Side-chain replacements in a nanobody against PQQ biosynthesis protein D

The target is bacterial pyrroloquinoline quinone (coenzyme PQQ) biosynthesis protein D.

Target sequence: MTASTQDLARPTLHRTFRLQWEASQQSWVLLYPEGMVTLNDSAAAILQRCDGSHTLDMLIDDLQAAFGVQGIAPEVHAFVKHAIERGWLV

Starting nanobody, numbered sequentially rather than by an antibody scheme: EVQLVESGGGLVQPGGSLTLSCAASGSISSLNDMAWYRQAPGKKRELVAGISFIDRTNYADSVKGRFTISRDNAKNSVYLQMNSLRAEDTAVYYCAVLSIISQRPSHWGQGTLVTVSS

Modelled complex:
Amino acid sequence: MTASTQDLARPTLHRTFRLQWEASQQSWVLLYPEGMVTLNDSAAAILQRCDGSHTLDMLIDDLQAAFGVQGIAPEVHAFVKHAIERGWLV
Amino acid sequence: EVQLVESGGGLVQPGGSLTLSCAASGSISSLNDMAWYRQAPGKKRELVAGISFIDRTNYADSVKGRFTISRDNAKNSVYLQMNSLRAEDTAVYYCAVLSIISQRPSHWGQGTLVTVSS
């Protein structure tokens, strides 16, 4: 059972998933009991910060500062909404 | 809306070099990966090179060591330096923006033709 997308103040990776670097693929992967998902760098960067310590605004600010990027809020919101709907985040 | 405009295509001899440019306009997030694809006559469109928002690159095996993708975020542009060109590199080259969610192309340019011929 996943929480509503509107209810998550500080998104956290669901305990059934594990974020892991796969050296053989040179990519981050999201592992779960039935398989894995290969992540691009931006998806991985967002999910790495979904540890319960960030609101979306804090996560966006952190990404912008860490990588020198701007204008990312719409994409971060869309990705987090998608991840919540998939059950990746609680 | 997103618009992608490729330029720099043309006729070049085998062994020659060419630089393709792709200027992006509209609402593109700095988090989107960008890529070059190509489509030769009678073939499916294939990935040539990709670049992530942190400038990690990947290349099709057929172009490794010859092609270099790069990105200039200040100009909202991506480039493909093509060296040691071969006849089999002849194709229409397309710039693409990759969706963060699907990780597949969501927007395409119109394409620029590269012809490698004696």

All structures and binding outcomes described here are computed predictions, not measurements.

Mutant 1. Ile100Tyr replaces a CDR3 residue of the binder that rests against the target's Ser42, Glu75 and Phe79. Predicted affinity decreases sharply, and the starting design remains the incumbent. Tyr100 makes a backbone hydrogen bond to target Asn40 but packs only against Glu75, while binder Ser30 loses its hydrogen bond to the backbone of target Gln70. The ring is probably too bulky for this site between helices.

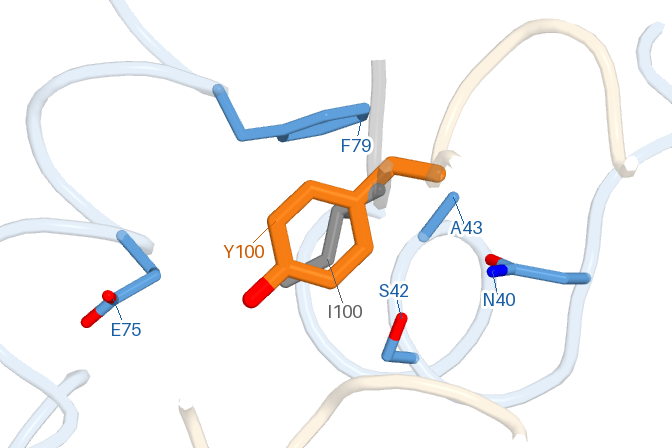
Ile100Tyr is shown with the old side chain in gray, the new one in orange, and target residues, including Ser42, Glu75 and Phe79, in blue. In every panel, a dashed line is a polar contact in that particular model; the text counts only contacts that most of the models share.

Mutant 2. Leu31Val shortens a CDR1 residue that touches target Ser42 and Ile72 and hydrogen-bonds to Ser42 through its backbone. The result is a decrease in predicted affinity, so leucine stays. Valine keeps the hydrogen bond and meets target Ile72 and Glu75, but no longer packs against Ser42, suggesting that leucine's reach matters.

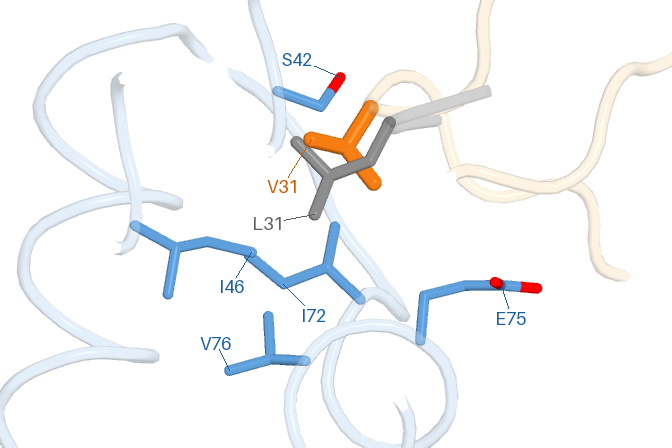
Leu31Val appears beside target Ser42, Ile72 and Glu75.

Mutant 3. In CDR2, Ser52Thr adds a methyl group to a residue that touches and hydrogen-bonds to target Asp41. Predicted affinity decreases. Threonine preserves both interactions, and binder Arg56 gains contact with target Trp21, so the contacts do not explain the loss.

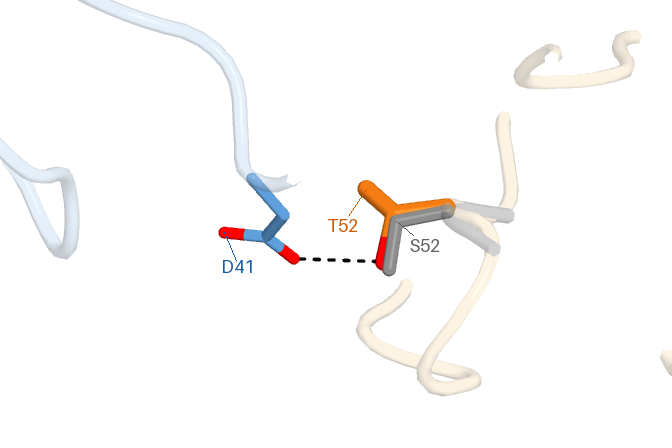
Ser52Thr is drawn with target Asp41.

Mutant 4. Arg56Lys changes the CDR2 residue that forms a salt bridge with target Asp41 and a hydrogen bond to the backbone of target Gln26. Relative to the incumbent, predicted affinity decreases. Lysine makes the same links; arginine's flat guanidinium group may simply offer them better geometry.

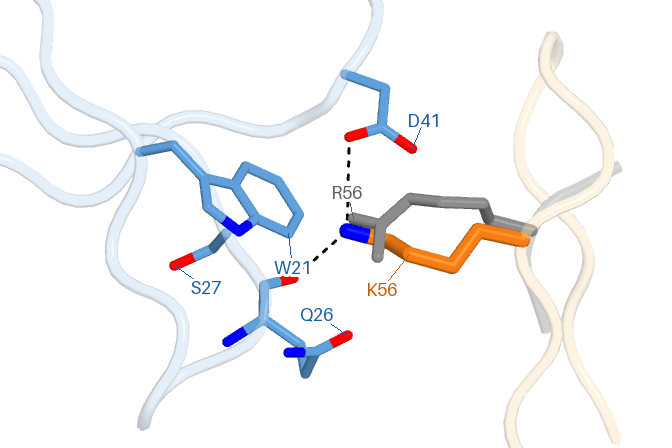
Arg56Lys is shown near target Trp21, Gln26 and Asp41.

Mutant 5. Ile101Val trims a CDR3 side chain lying against target Ala78, Phe79 and His82. Predicted affinity is essentially unchanged, and the incumbent stands. Valine retains Ala78 and His82 but gives up Phe79, while binder Arg56 picks up target Trp21. Reaching Phe79 from this position seems dispensable.

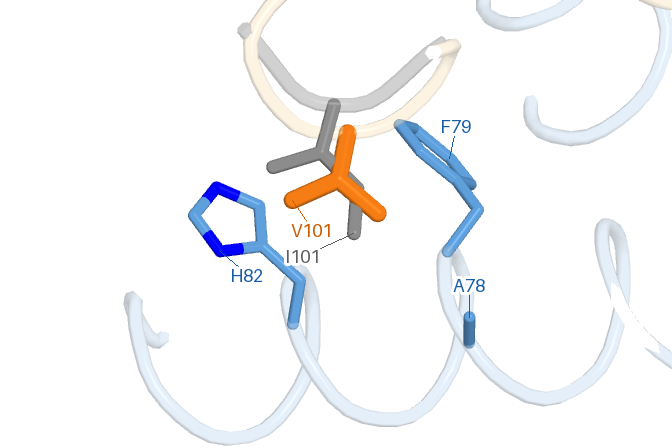
Ile101Val appears with target Ala78, Phe79 and His82.

Mutant 6. Ile100Leu moves the branch point of the side chain that meets target Ser42, Glu75 and Phe79. There is no appreciable change in predicted affinity, and isoleucine is kept. Leucine holds those partners and adds target Ala43, and binder Arg56 again touches target Trp21. The site apparently accepts either aliphatic shape at this size.

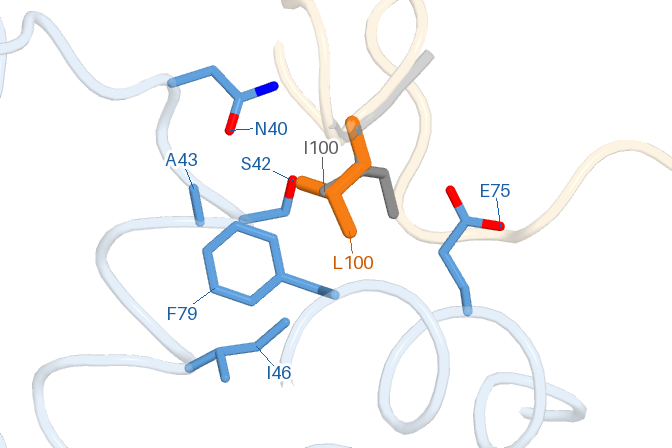
Ile100Leu is drawn among target Ser42, Ala43, Glu75 and Phe79.

Mutant 7. Leu31Ile + Arg56Ser alters both the CDR1 contact with target Ser42 and Ile72 and the CDR2 link to target Gln26 and Asp41. Predicted affinity decreases for the pair. Ile31 keeps leucine's contacts and adds target Ile46 and Glu75, whereas Ser56 only grazes Asp41. Losing the salt bridge and hydrogen bond is a plausible cause, although the effects of the two replacements cannot be separated.

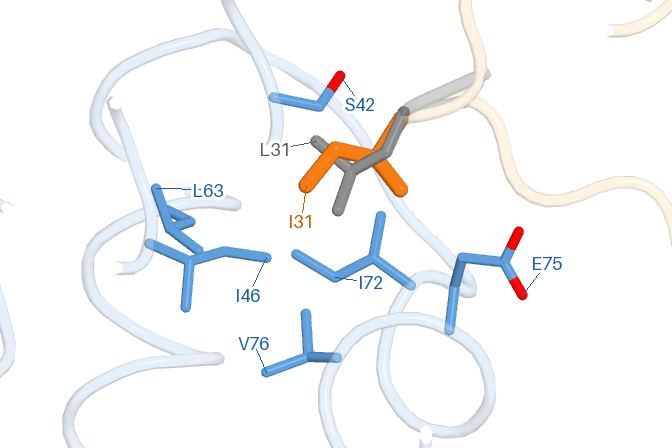
Leu31Ile is shown with target Ser42, Ile46, Ile72 and Glu75.

Mutant 8. Gln103Leu replaces a CDR3 amide that hydrogen-bonds to the backbone of target Thr38 and Asn40 and lies against Leu39 and Asn40. Predicted affinity increases, and this mutant becomes the incumbent. Leucine lies along all of Thr38, Leu39 and Asn40, and binder Arg56 gains contact with target Trp21. Covering this stretch with a nonpolar group may be worth more than hydrogen bonds that must compete with water.

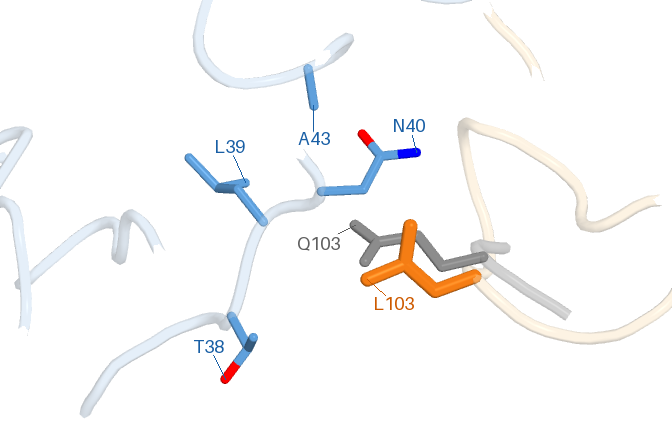
Gln103Leu appears alongside target Thr38, Leu39 and Asn40.

Mutant 9. Ser102Asn, made on the new incumbent, changes a CDR3 residue with no lasting target contact. Predicted affinity stays about level, and the replacement is not kept. Asparagine finds no steady partner either, which probably accounts for the indifference.

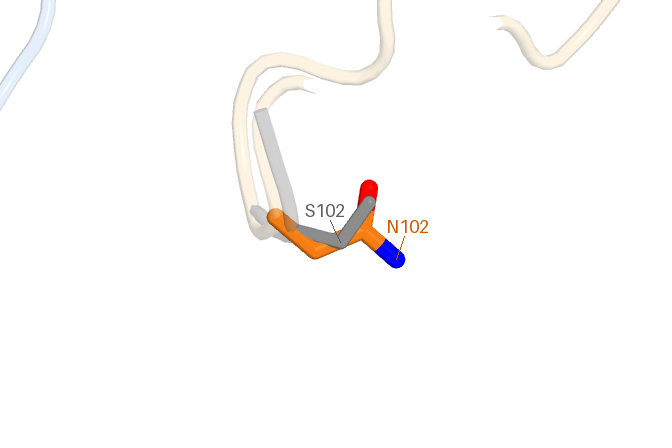
Ser102Asn is shown with no target residue close enough to draw.

Mutant 10. Ile100Tyr is now made alongside Leu103, in a design where Ile100 touches target Ser42, Ala43 and Glu75. A large decrease in predicted affinity follows. Tyrosine abandons those residues for target Phe79, and a new hydrogen bond from binder Ser29 to target Glu75 does not compensate. Poor accommodation of the ring is again the likely reason.

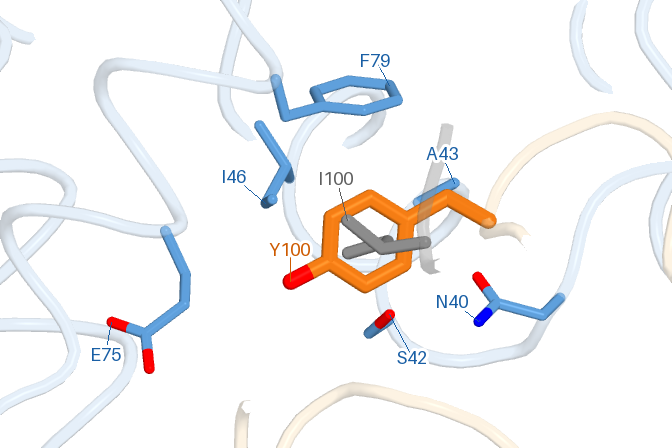
Ile100Tyr is drawn with target Ser42, Ala43, Glu75 and Phe79.

Mutant 11. Ile28Val + Phe53Ile changes a CDR1 residue without steady target contact and a CDR2 ring that lies against target Asp41, Ser42 and Phe67. Predicted affinity increases, and both replacements pass into the incumbent. Val28 remains out of contact, Ile53 packs only against Phe67, and binder Leu31 gains a backbone hydrogen bond to target Asn40. A smaller residue at 53 may let CDR1 settle closer, but this mutant alone cannot assign the credit.

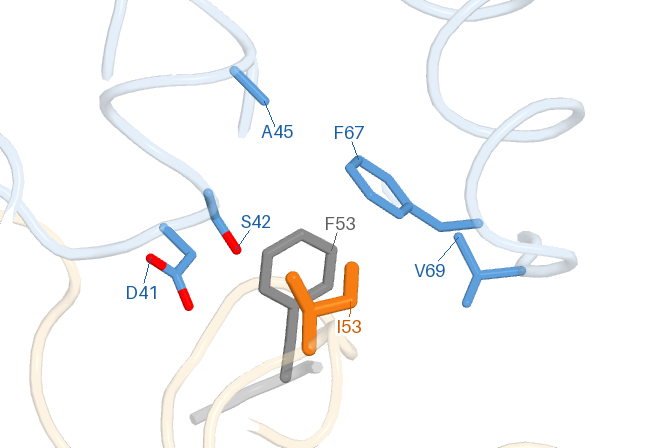
Phe53Ile appears near target Asp41, Ser42, Phe67 and Val69.

Mutant 12. Ser102Asn is applied to this incumbent, whose serine still lacks a regular partner on the target. Little happens to predicted affinity, and serine stays. Asparagine again makes no persistent contact, consistent with a position that contributes little to recognition.

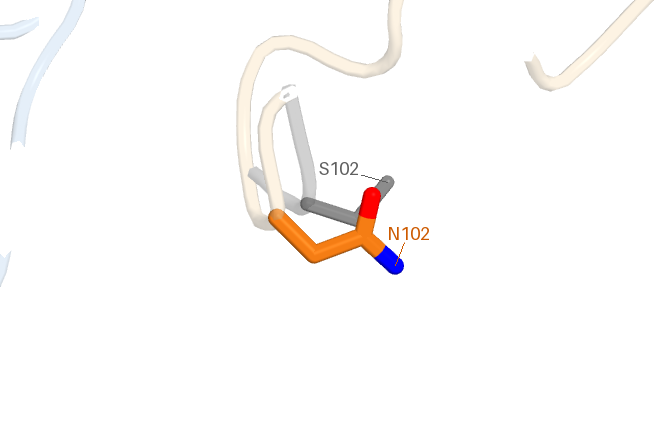
Ser102Asn appears without any target residue in drawing range.

Mutant 13. Ser30Pro places a ring in CDR1, where serine now touches only target Val69. With an increase in predicted affinity, this mutant takes over as the incumbent. Proline contacts both Val69 and Ile72 of the target, and binder Ile53 now reaches Val69 too. The nonpolar ring probably suits this hydrophobic patch and may also stiffen the loop in a useful shape.

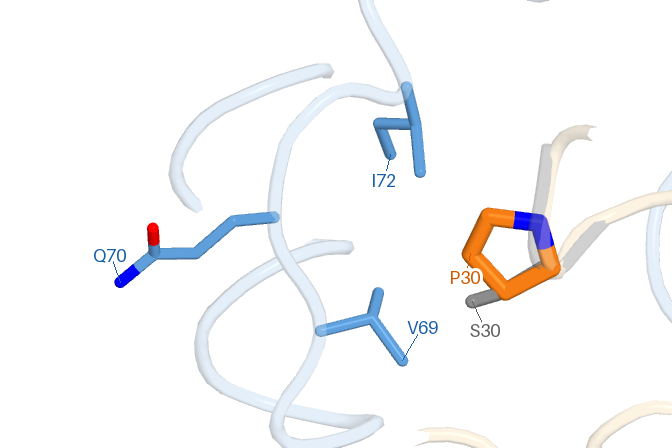
Ser30Pro is shown beside target Val69, Gln70 and Ile72.

Mutant 14. Ser52Arg puts a long cation in place of the small hydroxyl that hydrogen-bonds to target Asp41. Predicted affinity decreases. Arg52 forms a salt bridge with Asp41, and both it and binder Arg56 hydrogen-bond to the backbone of target Gln26. However, binder Ile53 loses target Val69, and binder Ile54 loses Asp41. Taken with the threonine result, this suggests that extra bulk at 52 is costly even when the charge is complementary.

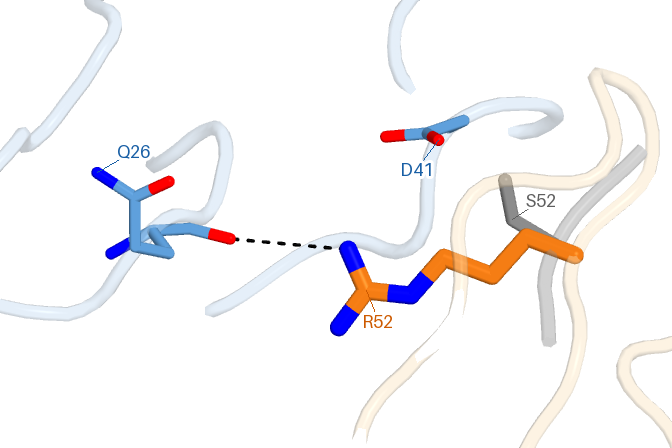
Ser52Arg is drawn with target Gln26 and Asp41.

Mutant 15. Ile53Phe restores the original ring where isoleucine touches target Phe67 and Val69, leaving binder Val28 in place. The reversal decreases predicted affinity. Phenylalanine spreads over target Asp41, Ser42, Ala45 and Phe67, and binder Arg56 regains its hydrogen bond to target Gln26, but the backbone bond from binder Leu31 to target Asn40 disappears. This isolates a benefit of Ile53 in the incumbent, plausibly from leaving room for that bond.

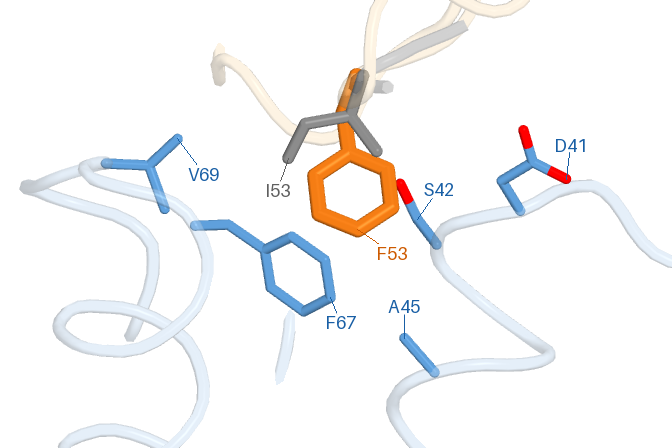
Ile53Phe appears among target Asp41, Ser42, Ala45, Phe67 and Val69.

Mutant 16. Ile100Asp introduces a carboxylate where isoleucine sits against target Ser42, Ala43, Glu75 and Phe79. Predicted affinity decreases steeply. Aspartate merely brushes target Asn40, Ala43 and Phe79. It probably leaves the site underfilled while bringing negative charge close to Glu75.

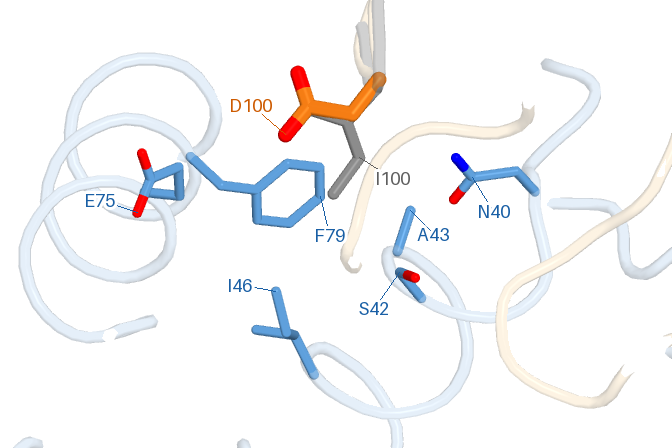
Ile100Asp is shown with target Asn40, Ala43, Glu75 and Phe79.

Mutant 17. Asp33Ser shortens a CDR1 residue that, in the incumbent, touches and hydrogen-bonds to target Asn40. The decrease in predicted affinity is large. Serine has no stable target contact, binder Leu31 loses its backbone bond to Asn40, and binder Ile53 parts from target Val69. Although the backbone of binder Ile100 gains a bond to Asn40, aspartate seems to organize the surrounding interface in a way serine cannot.

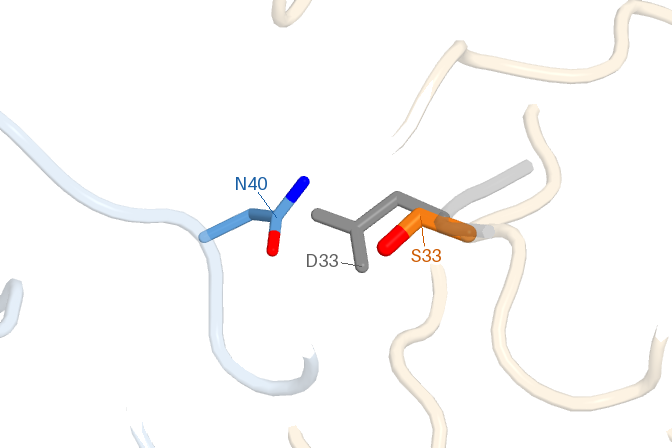
Asp33Ser is drawn beside target Asn40.

The best design overall is mutant 13, which carries Ile28Val + Ser30Pro + Phe53Ile + Gln103Leu. Its predicted affinity is far higher than that of the starting nanobody, and its interface is modelled with confidence.

Final sequence: EVQLVESGGGLVQPGGSLTLSCAASGSVSPLNDMAWYRQAPGKKRELVAGISIIDRTNYADSVKGRFTISRDNAKNSVYLQMNSLRAEDTAVYYCAVLSIISLRPSHWGQGTLVTVSS

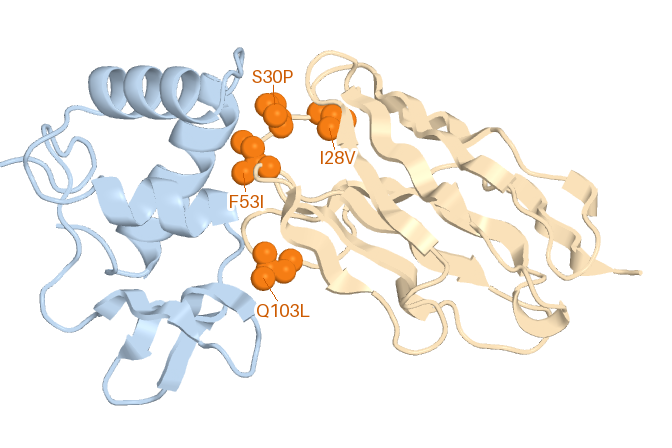
The whole final complex is shown with the target in pale blue, the binder in pale orange, and side chains that differ from the start as orange spheres.

The predictions favor a binder that grips target Asn40, Asp41 and Ser42 with polar groups and surrounds them with aliphatic packing. Binder Asp33 hydrogen-bonds to Asn40, and the backbone of Leu31 bonds to Asn40 and Ser42. Target Asp41 is best served by a small serine at binder position 52 and an arginine at 56, which also leans on target Trp21.

Around this center, the preferred side chains are nonpolar and of moderate size. Binder Pro30, Leu31, Ile53 and Ile54 cover the target's Phe67, Val69 and Ile72, while Leu103 lies along target Thr38 to Asn40. Position 100 calls for isoleucine or leucine to fill the space by target Ser42, Glu75 and Phe79. Position 101 tolerates valine and 102 tolerates asparagine, whereas Val28 has no separately demonstrated benefit.

The predictions argue most strongly against tyrosine or aspartate at 100 and against trading Asp33 for serine. They also disfavor a larger residue at 52, phenylalanine at 53, valine at 31 and lysine at 56. On this surface, an added salt bridge or a broader contact is not expected to help if it unseats the neighboring residues.